# Mutating a nanobody against an Impact N-terminal domain-containing protein

The target is an Impact N-terminal domain-containing protein from Saccharomycetales: MNESELLVDRKSKFQGRCCTLTNRTKIDEILQNLLENDKRVRKASHPHMYAWRIGATEQGSSDNGENGAGQRLLTLLHQANVVNVLVIVTRWYGGIPLGSSRFRHISSTAVASLKKGGFLP

The starting binder is a nanobody, numbered sequentially along its chain: QVQLQESGGGLVQAGGSLTLSCAVSGLTDDNYAIGWFRQAPGKEREFVAAILLSLGLKYYTDSVKGRFTISRDNAKNTVFLQMNSLKPEDTAVYYCAAQRLKNNFLTADPEYFDYWGQGTQVTVSS

Modelled complex:
Amino acid sequence: MNESELLVDRKSKFQGRCCTLTNRTKIDEILQNLLENDKRVRKASHPHMYAWRIGATEQGSSDNGENGAGQRLLTLLHQANVVNVLVIVTRWYGGIPLGSSRFRHISSTAVASLKKGGFLP
Amino acid sequence: QVQLQESGGGLVQAGGSLTLSCAVSGLTDDNYAIGWFRQAPGKEREFVAAILLSLGLKYYTDSVKGRFTISRDNAKNTVFLQMNSLKPEDTAVYYCAAQRLKNNFLTADPEYFDYWGQGTQVTVSS
Repeated sequence: MNESELLVDRKSKFQGRCCTLTNRTKIDEILQNLLENDKRVRKASHPHMYAWRIGATEQGSSDNGENGAGQRLLTLLHQANVVNVLVIVTRWYGGIPLGSSRFRHISSTAVASLKKGGFLP
Repeated sequence: QVQLQESGGGLVQAGGSLTLSCAVSGLTDDNYAIGWFRQAPGKEREFVAAILLSLGLKYYTDSVKGRFTISRDNAKNTVFLQMNSLKPEDTAVYYCAAQRLKNNFLTADPEYFDYWGQGTQVTVSS
């Protein structure tokens, strides 16, 4: 998977990941493999906030306990016209509420991973 | 008790335009996609367009993109399909349909749409 750099704000940490997705039934396997292969992700407060698109007409998202995160990621994919992709953001909560800044970090780490993956210029 | 009623079908010459309307009632919240399917004689029902009510995001099948526009009247719970540059291949019965969403999941598969209108005929003559 293509990974962003770790973003740190007030001890909270964020990391974006993305990969090609052409079959929605593979999402659970991808998430399980992420959890099995990365001990730090298993300890995250929100291991896999995600959104996905396949072609023009299939999509989905998950907040993974962070209200609004999945919607933000899905809107990002739609506005950028990125398809055949799964984007995932992991957050480690640092003890200090971030308010609206958390959505900026979710978006910026997702975008960074998409650029590394060649889904964005 | 979601109910859908289409109107606006008819006969039109190729290159012409029509607007279909779907009156929607009985929604329990904004977690729905409202969309249009069409079925030509002897063909399977095919996805045309949809709008997500909560996010306002719009989706089109490739063959209609740039020619058709889906929209919603915020005051009347009415969804419109504006069809421009019509072709004989657009001839079909057009159905309004609704899918209740979880986690913003949308697919073009008609099996995931639980509520359907009666259909309205659109005929495009050459």

Every structure, and every gain, loss or absence of change in binding, is computed rather than measured.

## CDR3 and the target's strand

If the binder is given L106->M, it is expected to bind the target no differently. In CDR3, both leucine and methionine lie against the target's strand residue Q59 and pair with it backbone to backbone. These similarly sized hydrophobic residues appear interchangeable, and the starting sequence remains the working design.

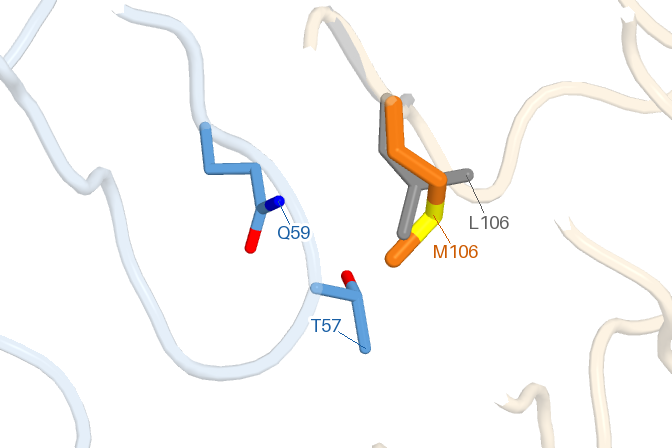
The binder's L106->M is shown near target T57 and Q59, with the old side chain gray, the new one orange and target residues blue. Dashes in these pictures mark polar contacts in a single prediction; the discussion ignores those that don't recur across predictions.

With N103->L, also in CDR3, predicted binding drops sharply. The binder's N103 forms a backbone hydrogen bond with the backbone of target S61, whereas the mutant cannot be placed reliably on the target. Leucine has the same backbone groups, so asparagine may matter by supporting the loop's shape. The mutation is discarded.

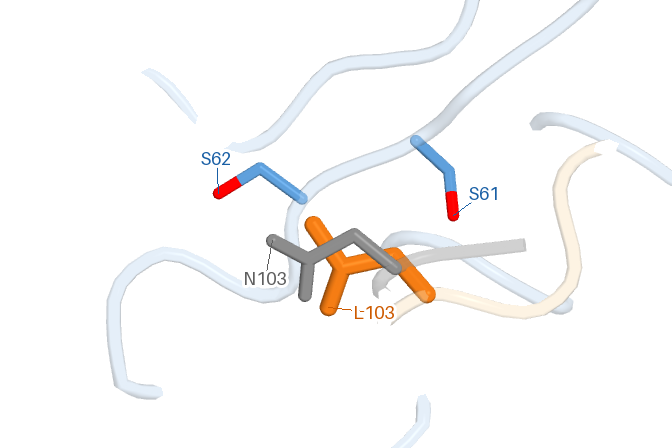
N103->L is shown near target S61 and S62, with the mutant laid onto the earlier design's pose.

In silico, the D114->S mutant improves on the working design's affinity and replaces it. Neither residue at this CDR3 position makes lasting contact with the target. Removing a negative charge could alter the loop's behavior, but the contacts offer no explanation.

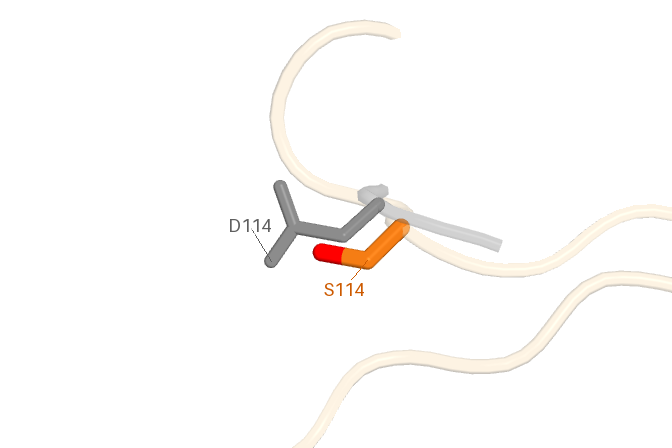
D114->S is shown, with no target residue close enough to draw.

The mutation N104->G greatly weakens predicted affinity and is rejected. The binder's N104 hydrogen-bonds to target S61, bonds through its backbone to target Q59, and rests against L74 on a target helix. Glycine removes the side chain and adds flexibility, which may be why no dependable binding arrangement emerges.

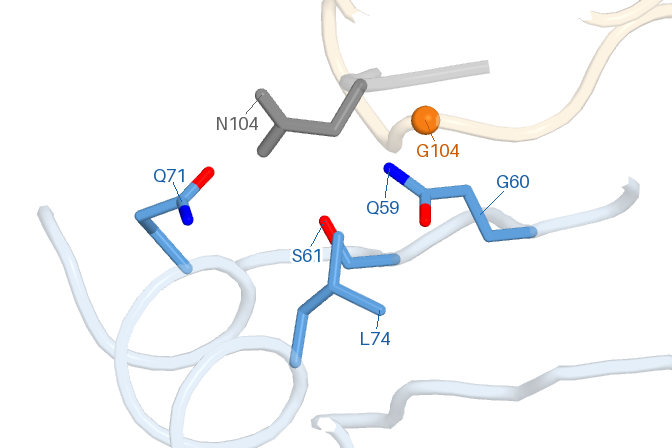
N104->G is shown with target Q59, G60, S61, Q71 and L74.

## CDR2 and CDR3 together

With L52->M, K58->T and L106->M combined, predicted affinity rises, and this mutant becomes the working design. In CDR2, residue 52 grazes target Q59 before and after, and as methionine also brushes target L74. Binder T58 keeps lysine's backbone hydrogen bond to target H78, while M106 keeps its hold on target Q59. The target's loop residue T57 gains packing from binder Y59 and a backbone pairing with binder A108. Since L106->M alone is neutral, the benefit plausibly involves the CDR2 mutations, though their shares cannot be separated.

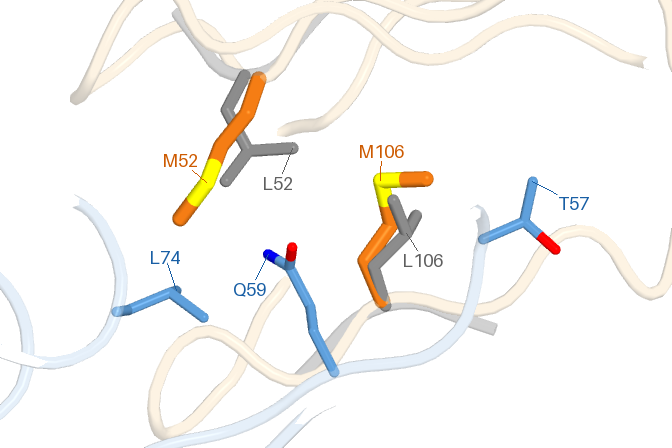
L106->M and L52->M are shown with target T57, Q59 and L74.

## The aromatic residues and flanks of CDR3

Given Y112->F, the binder is predicted to bind about as well as before. Its Y112 hydrogen-bonds to R24 on a target helix, whereas phenylalanine, lacking the hydroxyl, only skims that arginine. The bond seems to contribute little, perhaps because water can replace it. The working design keeps tyrosine.

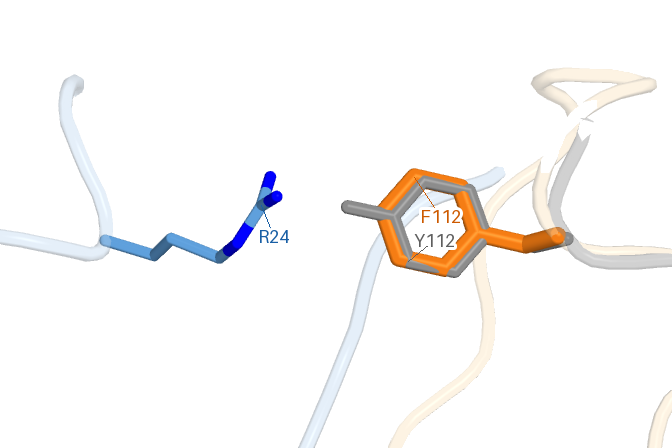
Y112->F is shown beside target R24.

When F105->N is tried, modelled binding falls steeply. The binder's F105 sits against target R24 and W52, well suited partners for an aromatic ring, which can stack on arginine or nestle against tryptophan. The small, polar asparagine presumably cannot cover this surface, and the mutant has no trustworthy placement. Phenylalanine stays.

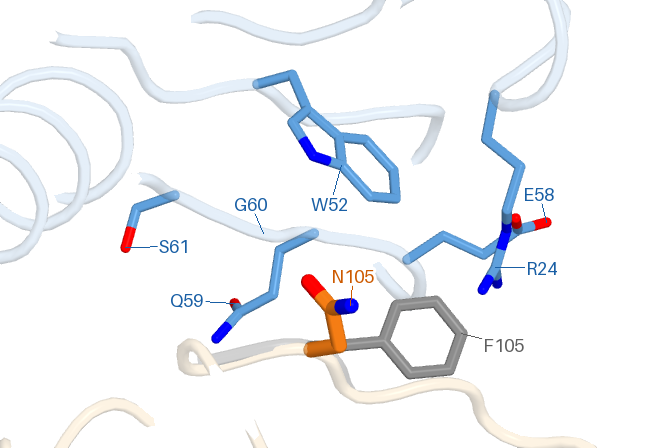
F105->N is shown with target R24, W52, E58, Q59, G60 and S61.

The computed affinity of the Q99->M mutant exceeds that of the working design, so the mutation is carried forward. Neither residue at this CDR3 position steadily touches the target, and the backbone pairing of binder A108 with target T57 is lost in this model. The contacts therefore do not explain the gain, which might arise within the nanobody itself.

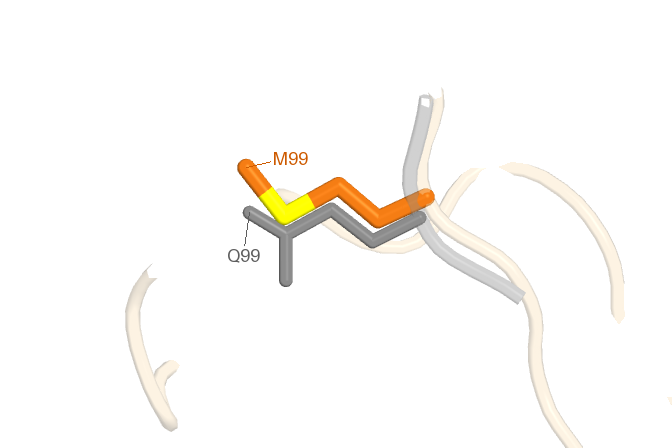
Q99->M is shown, with no target residue within drawing range.

The mutation K102->V leaves predicted affinity as it is and is not adopted. Both lysine and valine at this CDR3 position lack persistent target contact. Binder M52 settles more closely against target L74, without evident benefit.

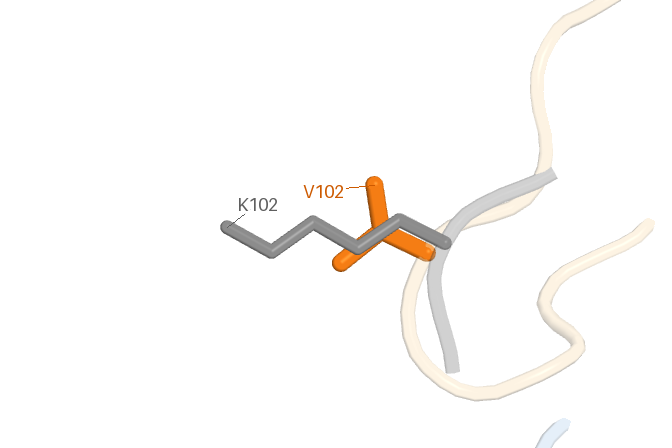
K102->V is shown, with no target residue near enough to include.

The mutant carrying K102->V, E111->S and F113->W surpasses the working design in modelled affinity, and takes its place. None of these CDR3 positions engages the target steadily before or after, and binder A108 stops packing against target T57, so the contacts leave the gain unexplained. Because K102->V alone is neutral, the lost negative charge at 111 or the larger ring at 113 may contribute, possibly by reshaping the loop.

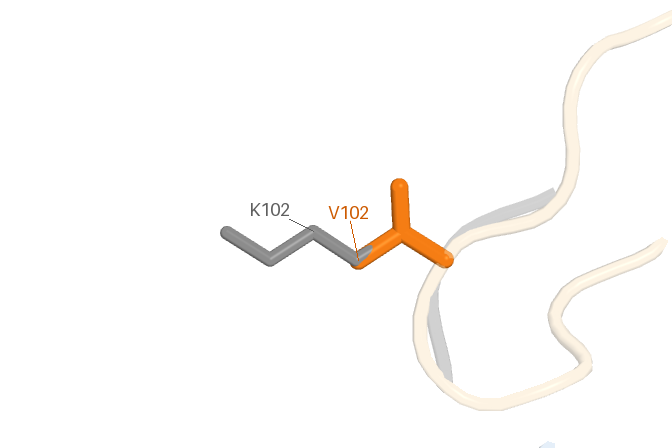
K102->V is shown from the combined mutant, with no target residue close enough to draw.

## CDR2 and the target's helix

If L55->W, T58->V and Y59->W are introduced together, the binder is expected to bind far worse. Binder W55 extends leucine's contact with target Q71 to L74 and T75, but V58 only brushes target H78 and loses the backbone hydrogen bond. Binder W59 gives up tyrosine's hydrogen bond and packing with target Q59, instead bonding to the backbone of target A56 and lying against A56, T57, E58 and H78. Binder M106 and framework residue F47 both lose contact with target T57. The bulky rings may push the binder out of its fit, although no single mutation can be blamed. None is kept.

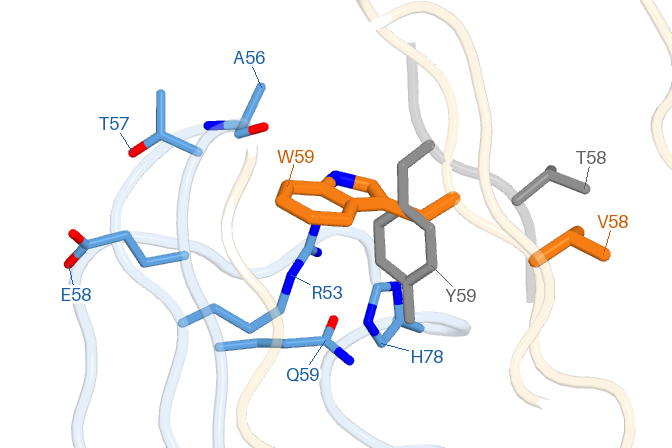
Y59->W and T58->V are shown with target R53, A56, T57, E58, Q59 and H78.

With T58->Y, Y59->W and N104->L, binding drops heavily according to the model, and the set is discarded. Binder Y58 preserves the backbone bond to target H78. This time W59 retains the hydrogen bond and packing with target Q59 but leaves H78. Binder L104 keeps the backbone bond to target Q59 and lies against Q71 and L74, yet cannot hydrogen-bond to S61, and binder A108 regains packing on target T57. Losing the S61 bond is a plausible cause, consistent with N104->G, but tryptophan at 59 is also suspect.

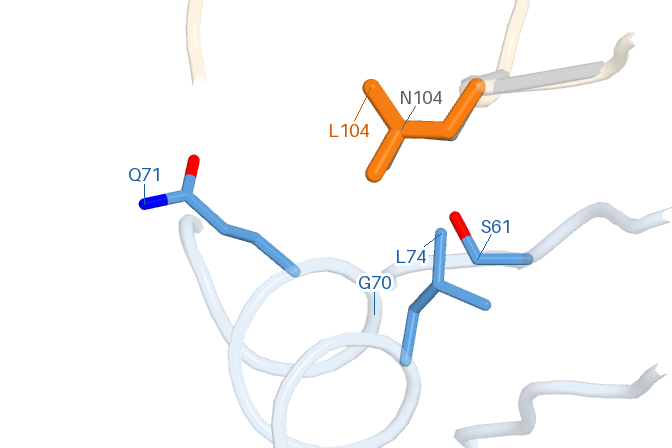
N104->L is shown with target S61, G70, Q71 and L74.

In silico, the L55->T mutant is on par with the working design, which retains leucine. Threonine still rests against target Q71, and neighboring binder S54 gains a hydrogen bond to that glutamine, while M106 loses contact with target T57. Position 55 thus seems to accept a smaller, more polar side chain, reasonably so given its polar partner.

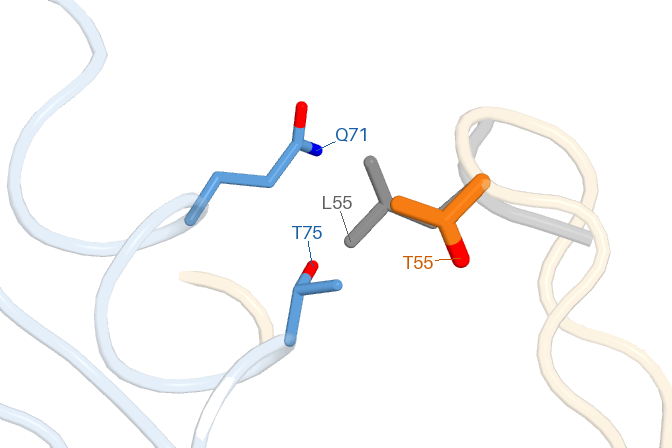
L55->T is shown with target Q71 and T75.

## Both loops along the strand and helix

The mutation M106->Q severely weakens predicted affinity and is dropped. In the working design, M106 lies across target T57 and Q59 and pairs with the backbone of Q59, whereas the mutant has no reliable bound arrangement. Glutamine is close to methionine in size, so polarity is the likely difficulty. Its amide may be costly to bury where leucine and methionine both fit.

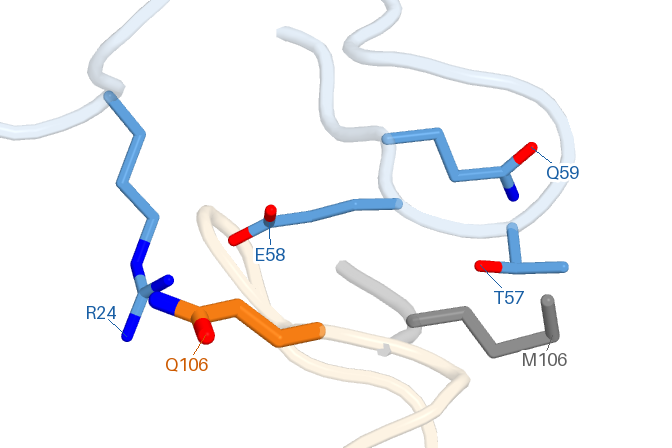
M106->Q is shown with target R24, T57, E58 and Q59, the mutant being laid onto the earlier design's pose.

With M52->I, Y59->L and A108->H, computed affinity sinks far below that of the working design, which is left unchanged. Binder I52 still grazes target Q59 but no longer L74. Binder L59 keeps contact with target H78 while losing both the hydrogen bond and packing with Q59. Binder H108 pairs with the backbone of target T57, as alanine again does in the working design, and adds packing there and a bond to the backbone of target A56. However, binder T58 loses its bond to target H78, and M106 its packing on target Q59. The loosened hold around Q59 may outweigh what histidine adds, though the mutations are not isolated.

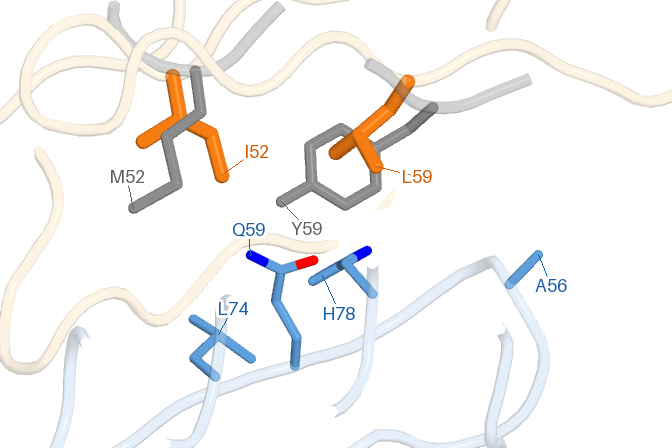
Y59->L and M52->I are shown with target A56, Q59, L74 and H78.

Given L57->S, the binder is predicted to bind worse, so leucine stays. In CDR2, L57 lies against the ring of target H78, which serine hardly reaches. Binder Y59 gains a hydrogen bond to that histidine, but T58 loses its own. Hydrophobic cover of the ring appears to help hold CDR2 against the helix.

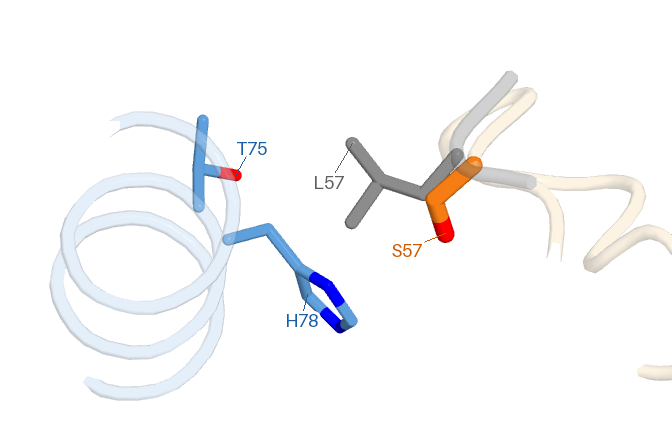
L57->S is shown with target T75 and H78.

When N103->D, M106->F and D109->S are tried together, predicted binding falls sharply, and none is retained. Binder D103 keeps the backbone pairing with target S61, F106 reproduces methionine's contacts with target T57 and Q59, and binder position 109 has no steady contact either way. These unchanged contacts do not account for the loss. A new charge at 103 or a rigid ring at 106 could be responsible, as could the mutation at 109.

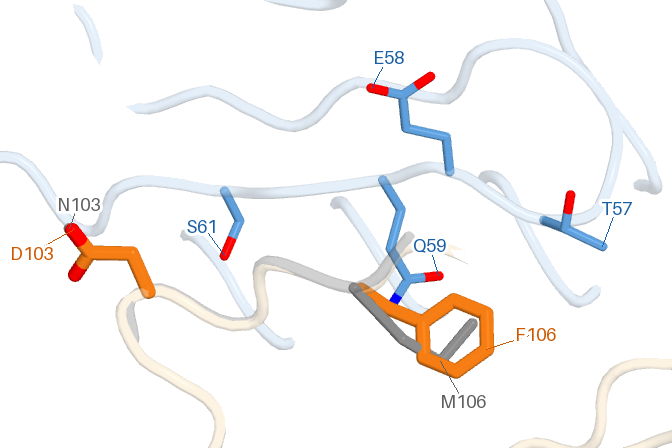
M106->F and N103->D are shown with target T57, E58, Q59 and S61.

The computed affinity of the mutant with M52->L, M99->Q and S111->D declines relative to the working design, and it is set aside. Binder L52 still skims target Q59 but loses the light contact with L74, while positions 99 and 111 remain without steady target contact. The decline agrees with the earlier benefit of Q99->M, here reversed, although the other mutations may contribute.

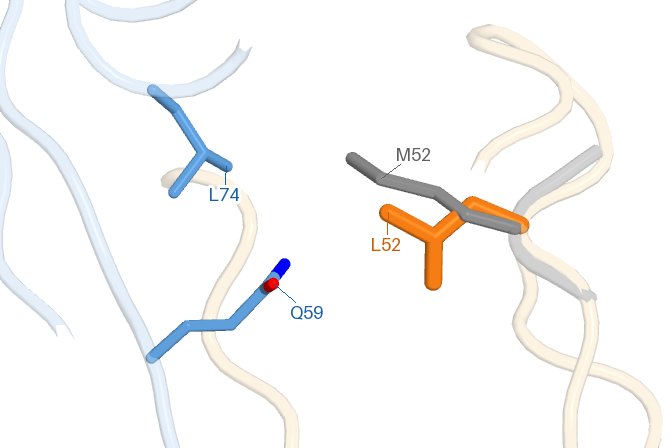
M52->L is shown with target Q59 and L74.

## The interface as a whole

The best design carries L52->M, K58->T, Q99->M, K102->V, L106->M, E111->S, F113->W and D114->S. It is predicted to bind far better than the starting nanobody, and its interface is modelled with confidence.

Its sequence is: QVQLQESGGGLVQAGGSLTLSCAVSGLTDDNYAIGWFRQAPGKEREFVAAIMLSLGLTYYTDSVKGRFTISRDNAKNTVFLQMNSLKPEDTAVYYCAAMRLVNNFMTADPSYWSYWGQGTQVTVSS

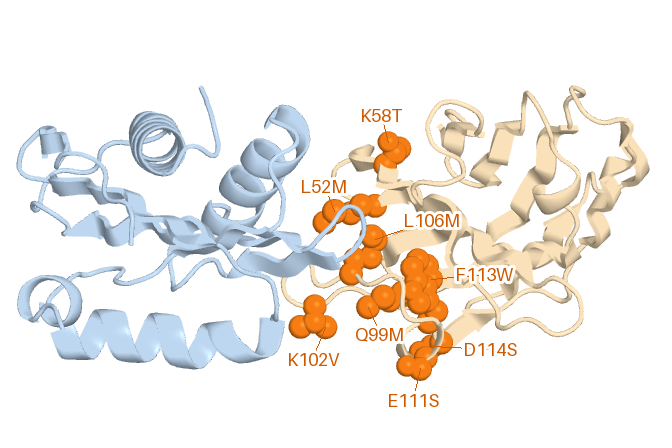
The final complex is shown with the target pale blue, the binder pale orange and side chains that differ from the start as orange spheres.

The predictions favor a CDR3 that runs along the target's T57 to S61 segment, hydrogen-bonding through the backbone at binder positions 103, 104, 106 and 108. They favor asparagine at 103 and 104, the latter also reaching target L74, phenylalanine at 105 against target R24 and W52, and leucine or methionine at 106. In CDR2, they favor a hydrophobic L57 against target H78, a backbone bond from position 58 to that histidine, and tyrosine at 59 bridging target Q59 and H78. Framework F47 adds contact with target T57. Binder position 55 tolerates threonine, and 112 tolerates phenylalanine.

The changes to avoid, by these predictions, are leucine at binder position 103, glycine at 104, and polar replacements at 57, 105 or 106. Replacing Y59 also looks risky, although it is only tested in combinations. The predicted gains come with the main contacts preserved and the surrounding residues adjusted, most clearly through methionine at 99 and serine at 114, neither of which steadily touches the target.